How does a binder hold on to a surface crowded with negative charge? On the bacterial iron-sulfur cluster assembly protein CyaY, the site in question spans a helix and neighboring strands, where aspartates and glutamates surround a small nonpolar patch. Any partner has to displace water from those acids and offer something in return.

The target sequence: MNPSEFDSLADAMMERIARAVEESGADCDCEPKDAGVLELEFADGSRIVVNRHSAAREIWVAARSGGYHFRWNGSGWVDTRGGGELLAALSKLVSEQSNRAVVLR

The starting binder, a 122-residue nanobody: QVQLVETGGGLVQAGGSLRLSCAASGNTSSIFRMGWYRQAPGKQRELVAAITRGGRTKYADSVQGRFTISRDNAKNAVYLQMNSLTPEDTAVYFCNARKYVTRGRFGYVDYWGQGTQVTVSS

In silico complex, binder last:
């Protein structure tokens, strides 16, 4: 995957995440930051940061429970350690930090 | 491509109340936040209050407890109820809308209204 392809796929995924969070009604602030970073801030002051790592061709998610890395596999963004799809994983993380069930689509 | 129209400004005595209204028109899809900023003469424009599509609010410390922001998603409108006004609240109040943008890199763009004058006399 060349840098241009990664940037395009990553930007599309970042927009999808932001829209999904807003449409879910999750109790957090969702704000784009400089350099393509997306930050979610929860009522308790905790955060989830979604960032790009261009050299690794990954999307990185930093949450209270830890760091998670996702890579494009040709059809979706999947956890590099054999976990699930990015939106499913993020649904779990947002649910944990908002203390309510949240599904991101 | 978003137009914002403010109404409700004017002259009021200290201790009084005003209600500002702002309606958004045009391409309003992807607006994720609306709010009010104000600018007094010789000062920088500052955030007063903001509200997300989901209803989460944020207030400047100086207005907390006195001002209330609310939103009508069906009308793409935002309202600012201003109570217990003081002369320090005198400013031009601007409606603001933020939209997601993906042209180039993921980010956002701000749209602004023309502003409405609020003057609080002692």

Residues are numbered sequentially along each chain, without an antibody numbering scheme. All structures here are computed, so read every effect on binding as a prediction rather than a measurement.

At the start, the nanobody's CDR1 and CDR2 loops make salt bridges to the target's D27, D29 and E31, while CDR3 lays aromatic rings around the target's A18 and P32. Each variant mutates the best design so far and is compared with it.

## Variant 1: S30D+R53Y

The binder's S30, in CDR1, grazes the target's R19, and R53, in CDR2, only brushes the target's E22. With both mutations, the binder is predicted to bind more loosely, and no reliable pose emerges. Adding an acid while removing a base may be a poor fit for so negative a surface, though either mutation could be responsible.

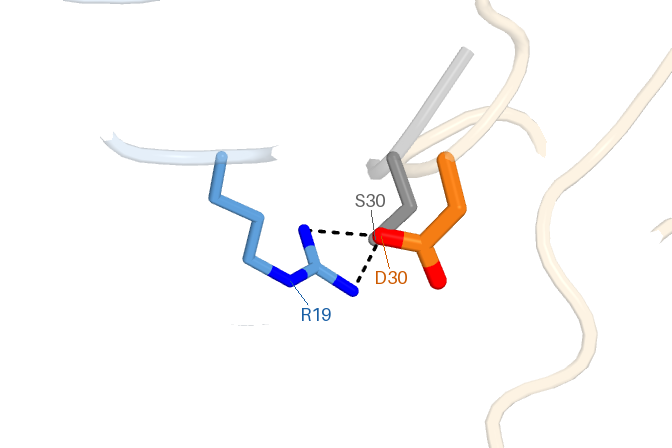
S30D near the target's R19, with the old side chain in gray, the new one in orange and target residues in blue. Each close-up shows one of several predicted models, with close polar atoms joined by dashes; the text counts only contacts that most of the models share.

## Variant 2: R33S

R33, in CDR1, forms a salt bridge with the target's E31. The computed call on R33S is worse, and the binder's placement becomes uncertain. Serine is short and neutral, so the lost charge pairing is a likely cause.

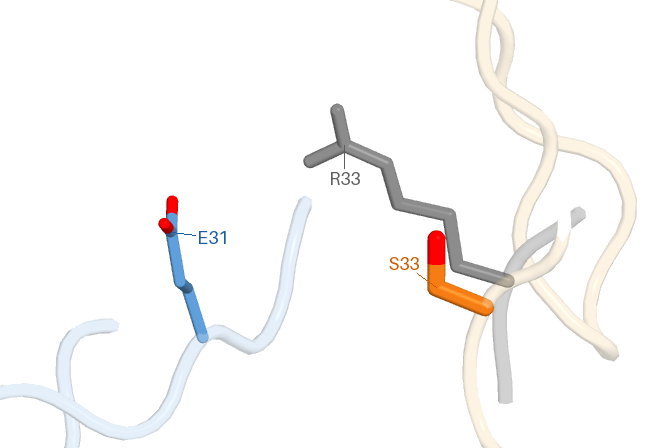
R33S beside the target's E31.

## Variant 3: F32Y+F106W

F32, in CDR1, rests against the target's E22 and P32. F106, in CDR3, covers the target's M14, E15, A18, P32 and L38. The predicted verdict is a loss, with no trustworthy pose. Both rings grow and gain a polar group, which one or both sites may struggle to accommodate.

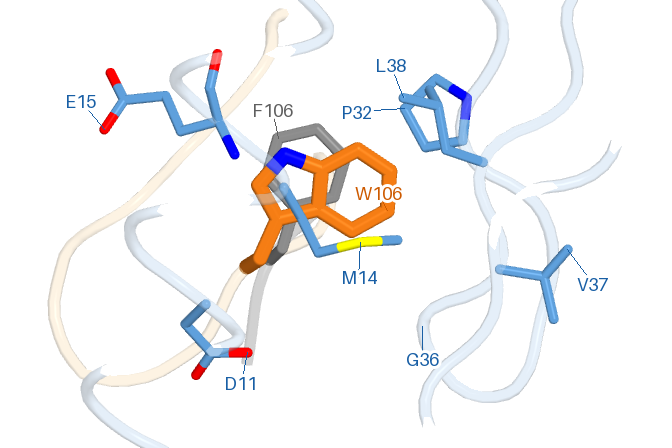
F106W among the target's M14, E15, P32 and L38.

## Variant 4: G104R+F106Y

G104, in CDR3, lies at the edge of contact with the target's D11, while F106 covers the nonpolar patch. With these mutations installed, the binder is expected to be far inferior, and its position is unresolved. The arginine could crowd the loop, or the tyrosine could bury an unpaired hydroxyl.

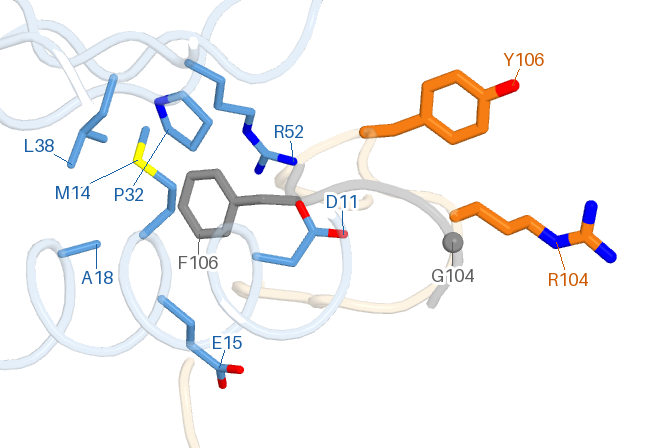
G104R+F106Y laid onto the earlier pose, near the target's D11, M14, P32 and L38.

## Variant 5: G54S+Y100F

G54, in CDR2, barely reaches the target's E22. Y100, in CDR3, leans on the target's A18, E22 and P32. Once both are changed, the modeled grip is tighter, and this becomes the best design so far.

S54 hydrogen-bonds to the target's D29 through both backbone and side chain, while F100 sits against the target's A18, C30 and P32. A new donor for an acid and a less polar ring for the patch could each help.

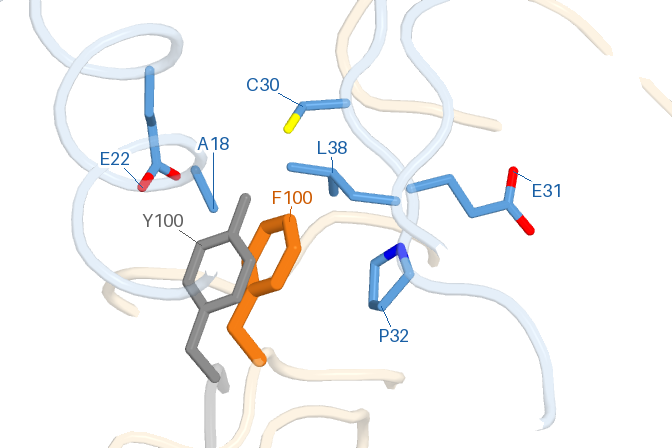
Y100F among the target's A18, E22, C30 and P32.

## Variant 6: F106L+Y108F

F106 now spreads from the target's D11 and M14 across to G36 and L38, with a backbone hydrogen bond to D11. Y108, also in CDR3, touches the target's P32 and K33 and hydrogen-bonds to D34. The pair leaves predicted affinity near baseline and is not kept.

L106 touches only the target's P32 and L38, and F108 only P32. New contacts from the binder's R56 to the target's F42, and from R105 to the target's G36, may compensate.

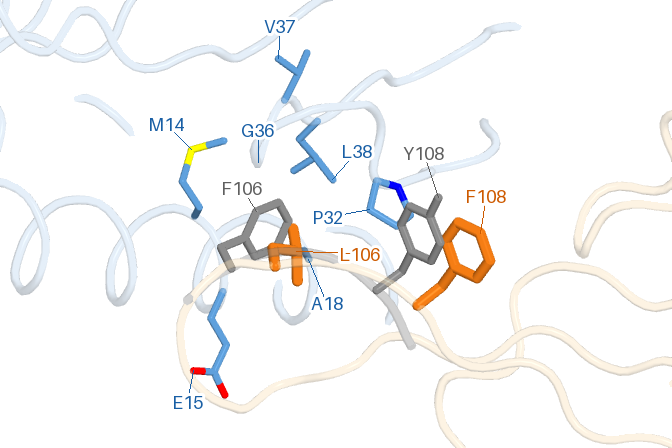
F106L+Y108F with the target's M14, P32, G36 and L38.

## Variant 7: S30K+R53K

In the current model, the binder's S30 has no steady partner and R53 forms a salt bridge with the target's E22. The double mutant is predicted to bind more tightly, and both lysines carry forward.

K53 keeps the bridge, while K30 sits near the target's R19, a like charge. These contacts don't explain the gain, though extra positive charge may suit the acidic surface overall.

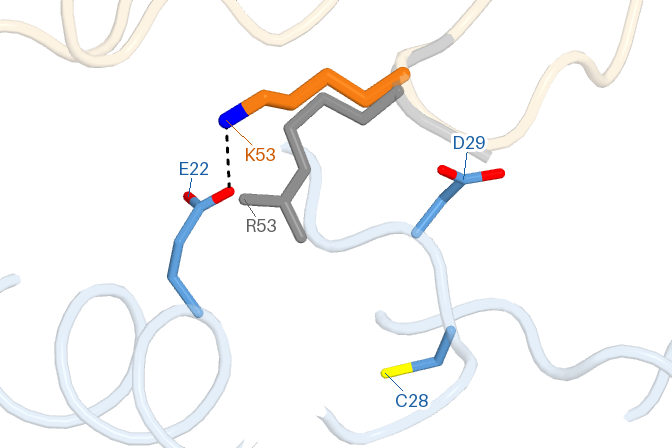
R53K near the target's E22, C28 and D29.

## Variant 8: R56Y

R56, in CDR2, lies against the target's D29 and forms a salt bridge with it. The computed call on R56Y is far worse.

Y56 rests on the target's D27 and C28, and the pose shifts. The binder's K30 and K58 find salt bridges, but its F32 leaves the target's E31 and P32, and T52 loses a hydrogen bond to the target's D29. The arginine probably helps hold the binder in register.

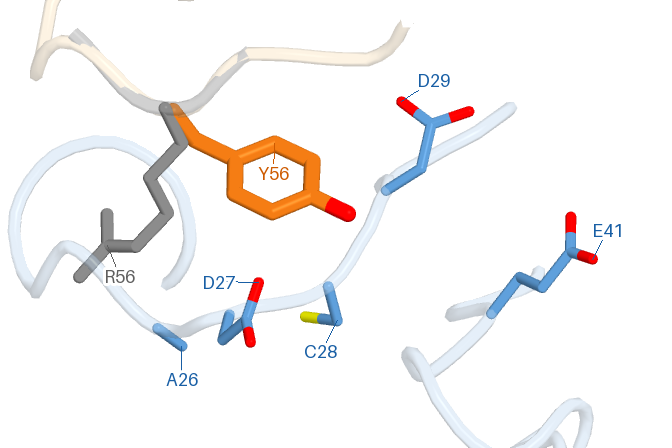
R56Y near the target's D27, C28 and D29, with the old binder laid onto the new pose.

## Variant 9: R56F

The same arginine, paired with the target's D29, now becomes phenylalanine. The predicted verdict is a large loss, without a dependable pose. This ring offers the acid neither charge nor a hydrogen bond, which likely matters more than any packing it could add.

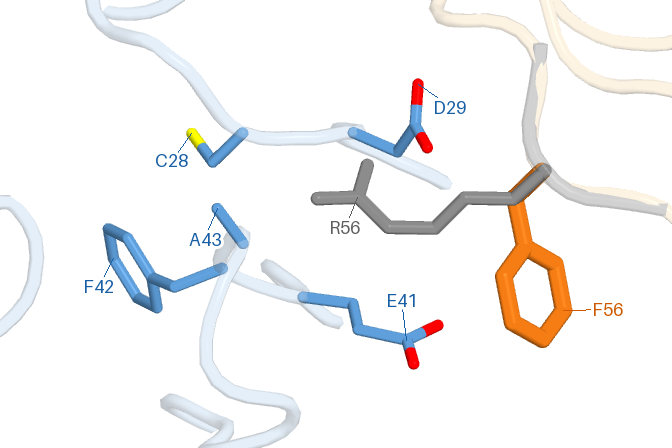
R56F laid onto the earlier pose, near the target's D29, E41 and F42.

## Variant 10: V101S

V101, in CDR3, makes no lasting contact with the target. With V101S installed, the binder is expected to be superior, and it becomes the best design so far.

Serine makes no lasting contact either, but the binder's R105 now settles against the target's D7 and D11. The effect may be indirect, with a less bulky residue letting the loop adjust.

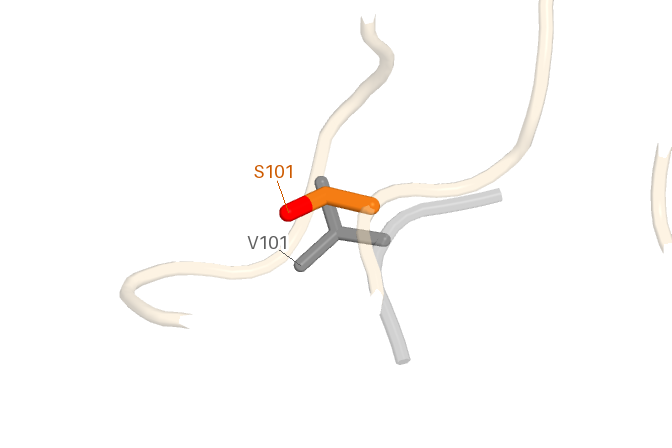
V101S, with no target residue close enough to be drawn.

## Variant 11: F32D

The binder's F32 currently lies against the target's E31 and P32. Once it becomes aspartate, the modeled grip is far looser and no clear pose remains. The mutation removes packing and brings a negative charge toward the target's acids, and both probably hurt.

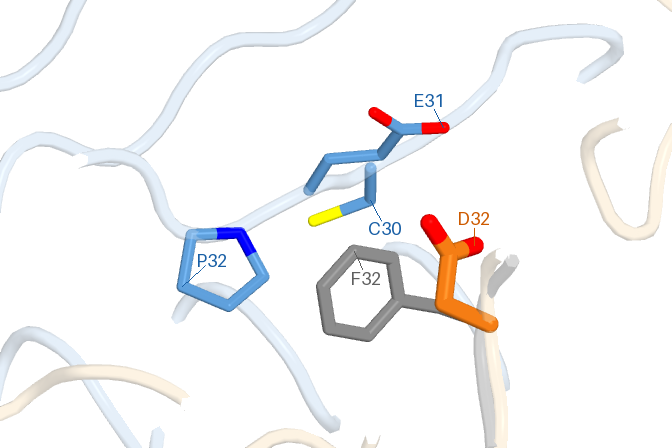
F32D laid onto the earlier pose, beside the target's C30, E31 and P32.

## Variant 12: R56E

Besides bridging to the target's D29, R56 now touches E41 and hydrogen-bonds to the backbone of F42. R56E sharply lowers predicted affinity, leaving the binder without a credible placement. Charge reversal presumably turns attraction into repulsion.

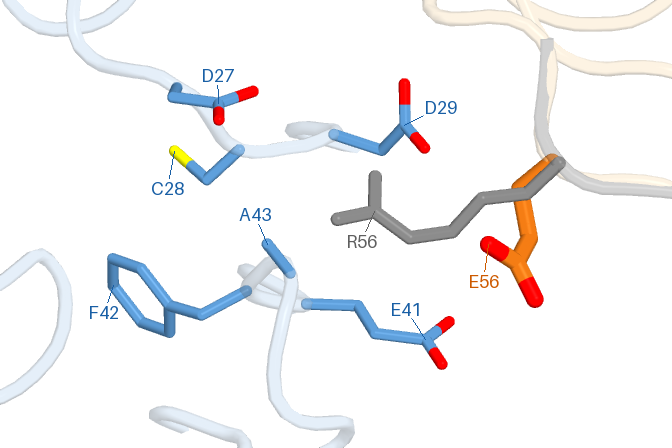
R56E laid onto the earlier pose, near the target's D27, D29 and E41.

## Variant 13: R56P+R105K

R56 holds the target's D29, E41 and F42. R105, in CDR3, forms salt bridges with the target's D7 and D11, despite sitting near the target's R52. The variant is predicted to bind far more loosely, with no settled pose. Given the other substitutions at 56, proline alone could account for this, so the lysine's share is unknown.

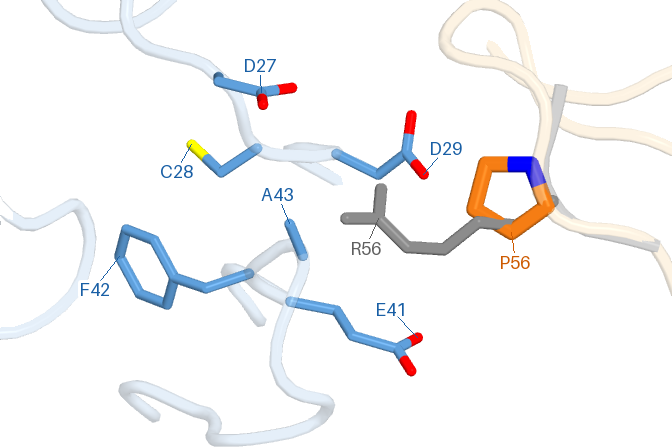
R56P laid onto the earlier pose, near the target's D29, E41 and F42.

## Variant 14: T52R

T52, in CDR2, touches the target's D29 and hydrogen-bonds to it. The computed call on T52R is no real difference, so threonine stays.

The new arginine forms salt bridges with the target's D29, E31 and E41, while the binder's R56 gives up E41 and bridges to D27. The two arginines may be competing for the same acids, and the cost of stripping water from charges may cancel the rest.

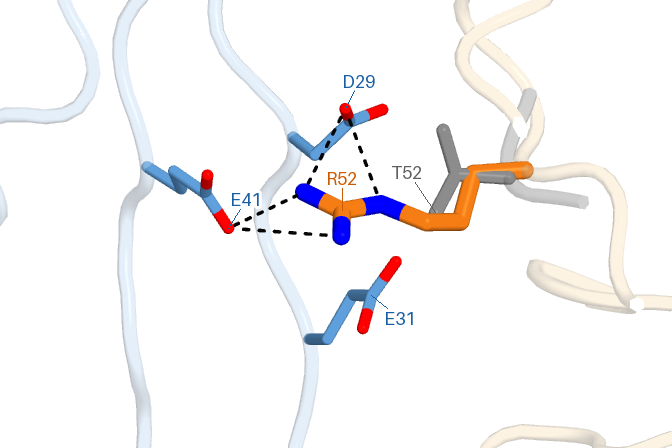
T52R with the target's D29, E31 and E41.

## Variant 15: G104F

The binder's G104 only skims the target's D11. The predicted verdict on G104F is a loss.

The new ring reaches the target's M14, G36 and L38, territory that the binder's F106 also uses. F106 loses its hold on the target's D11, and R105 no longer rests against the target's D7. The added bulk seems to gain packing at its neighbors' expense.

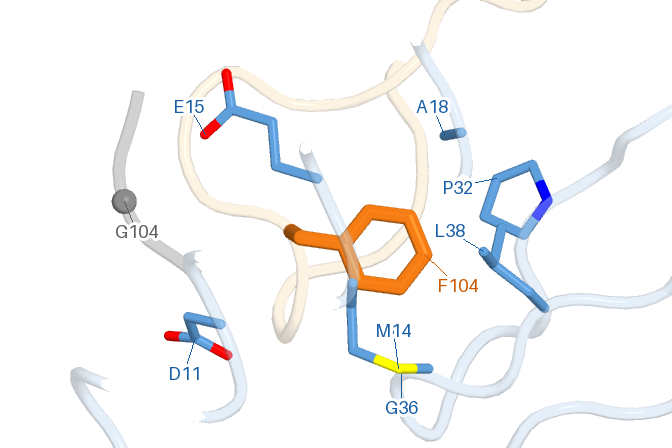
G104F near the target's M14, G36 and L38, with the old binder laid onto the new pose.

## Variant 16: G104S+F106Q

Again G104 barely meets the target's D11, while F106 spans the patch and hydrogen-bonds to D11 through its backbone. With both replaced, the binder is expected to be about equivalent, and neither mutation is kept.

The pose shifts. S104 has no steady partner, Q106 makes only glancing contacts, and R105 loses its bridge to the target's D7. The binder's K30 gains a salt bridge to the target's E15 and contact with A18, so a different arrangement may make up the losses.

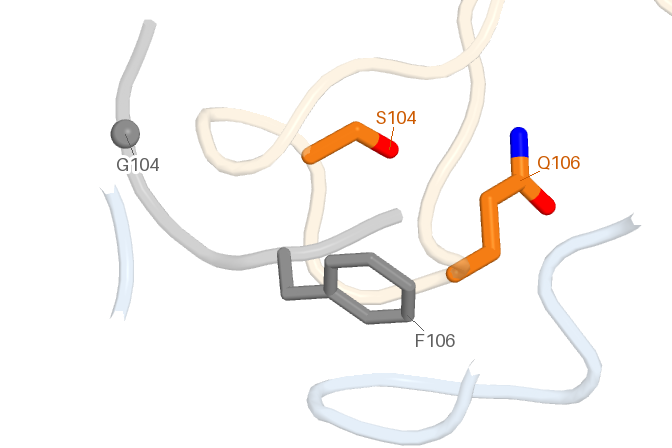
G104S+F106Q with the old binder laid onto the new pose and no target residue close enough to be drawn.

## Variant 17: F32R

The binder's F32 sits against the target's E31 and P32. Once it becomes arginine, the modeled grip is tighter, and the mutation carries forward.

R32 still rests on the target's P32, but adds a salt bridge to E22 and a hydrogen bond to the backbone of C30. Nearby, the binder's R33 gains a backbone hydrogen bond to the target's E31. Arginine likely suits this boundary because its stem can pack while its tip reaches polar partners.

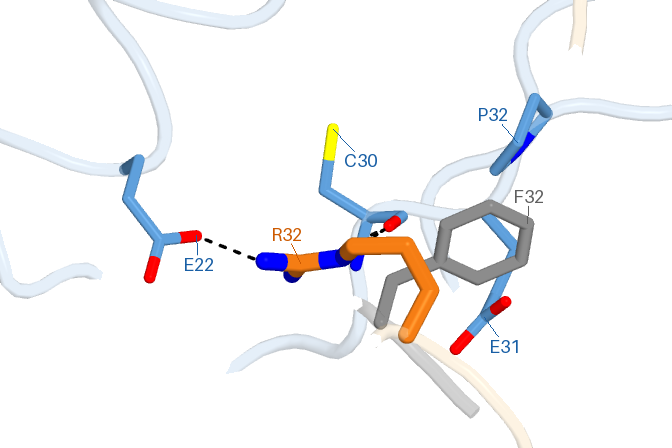
F32R among the target's E22, C30, E31 and P32.

## Variant 18: R32I+R105K

The binder's R32 engages the target's E22, C30 and P32, and R105 bridges to the target's D7 and D11. Replacing both lowers predicted affinity by a large margin.

I32 touches the target's E31 and P32 but loses the polar links, and K105 only grazes the target's D11 and R52. Salt bridges vanish at both sites, a plausible cause that can't be divided between the mutations.

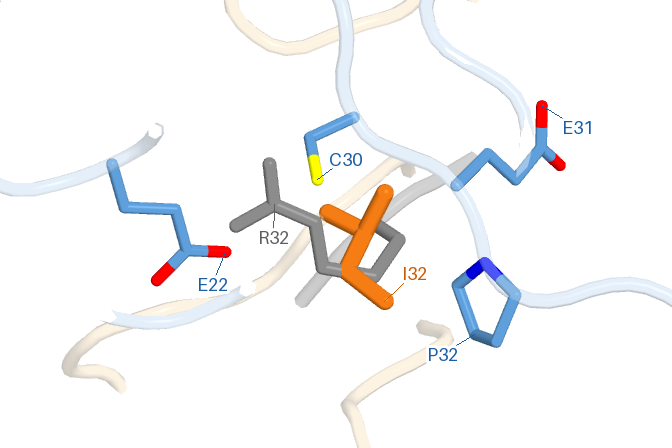
R32I among the target's E22, C30, E31 and P32.

## Variant 19: R105N

This time R105, with its bridges to the target's D7 and D11, changes alone. The variant is predicted to bind more loosely. Short, neutral N105 barely reaches D11, suggesting that those bridges outweigh any repulsion from the target's R52.

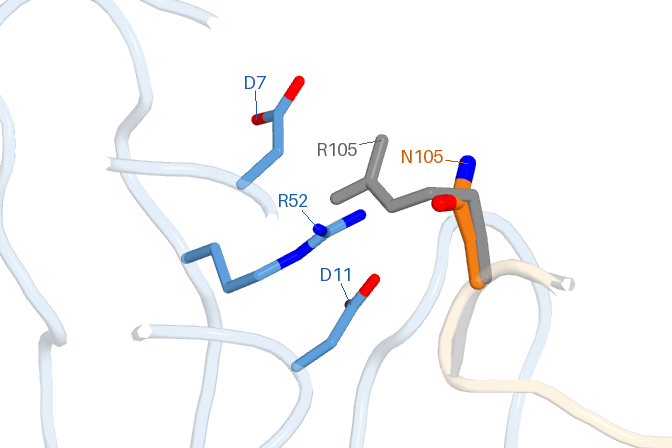
R105N near the target's D7, D11 and R52.

## What this target wants

The best design overall is variant 17, which carries S30K+F32R+R53K+G54S+Y100F+V101S. It is predicted to bind far better than the start, with a confidently modeled interface.

Its sequence: QVQLVETGGGLVQAGGSLRLSCAASGNTSKIRRMGWYRQAPGKQRELVAAITKSGRTKYADSVQGRFTISRDNAKNAVYLQMNSLTPEDTAVYFCNARKFSTRGRFGYVDYWGQGTQVTVSS

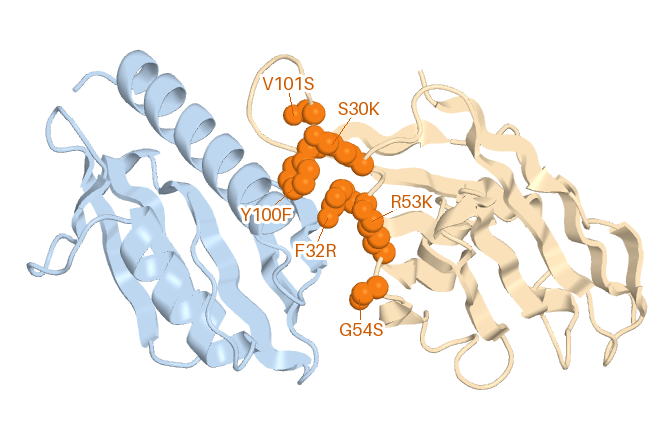
The final complex, with the target in pale blue, the binder in pale orange and side chains that differ from the start as orange spheres.

The predictions favor well-placed positive charges around a nonpolar center. On the binder, they favor arginine at 56 for the target's D29, at 32 for E22 and P32, and at 105 for D7 and D11. Arginine also beats serine at 33, beside the target's E31. The binder's K53 pairs with E22, and its small donors T52 and S54 serve D29.

In the center, the binder's F100 and F106 cover the target's M14, A18, P32 and L38 between them, with Y108 alongside. Position 106 has some latitude, since paired mutations with leucine or glutamine there hold level, while those with larger rings lose. Behind the interface, serine is favored over valine at 101.

The predictions argue against acids at binder positions 32 and 56, rings in place of R56, and bulk at 104. They also give no reward for extra contacts as such: neither the added salt bridges at 52 nor the added packing at 104 improves the design.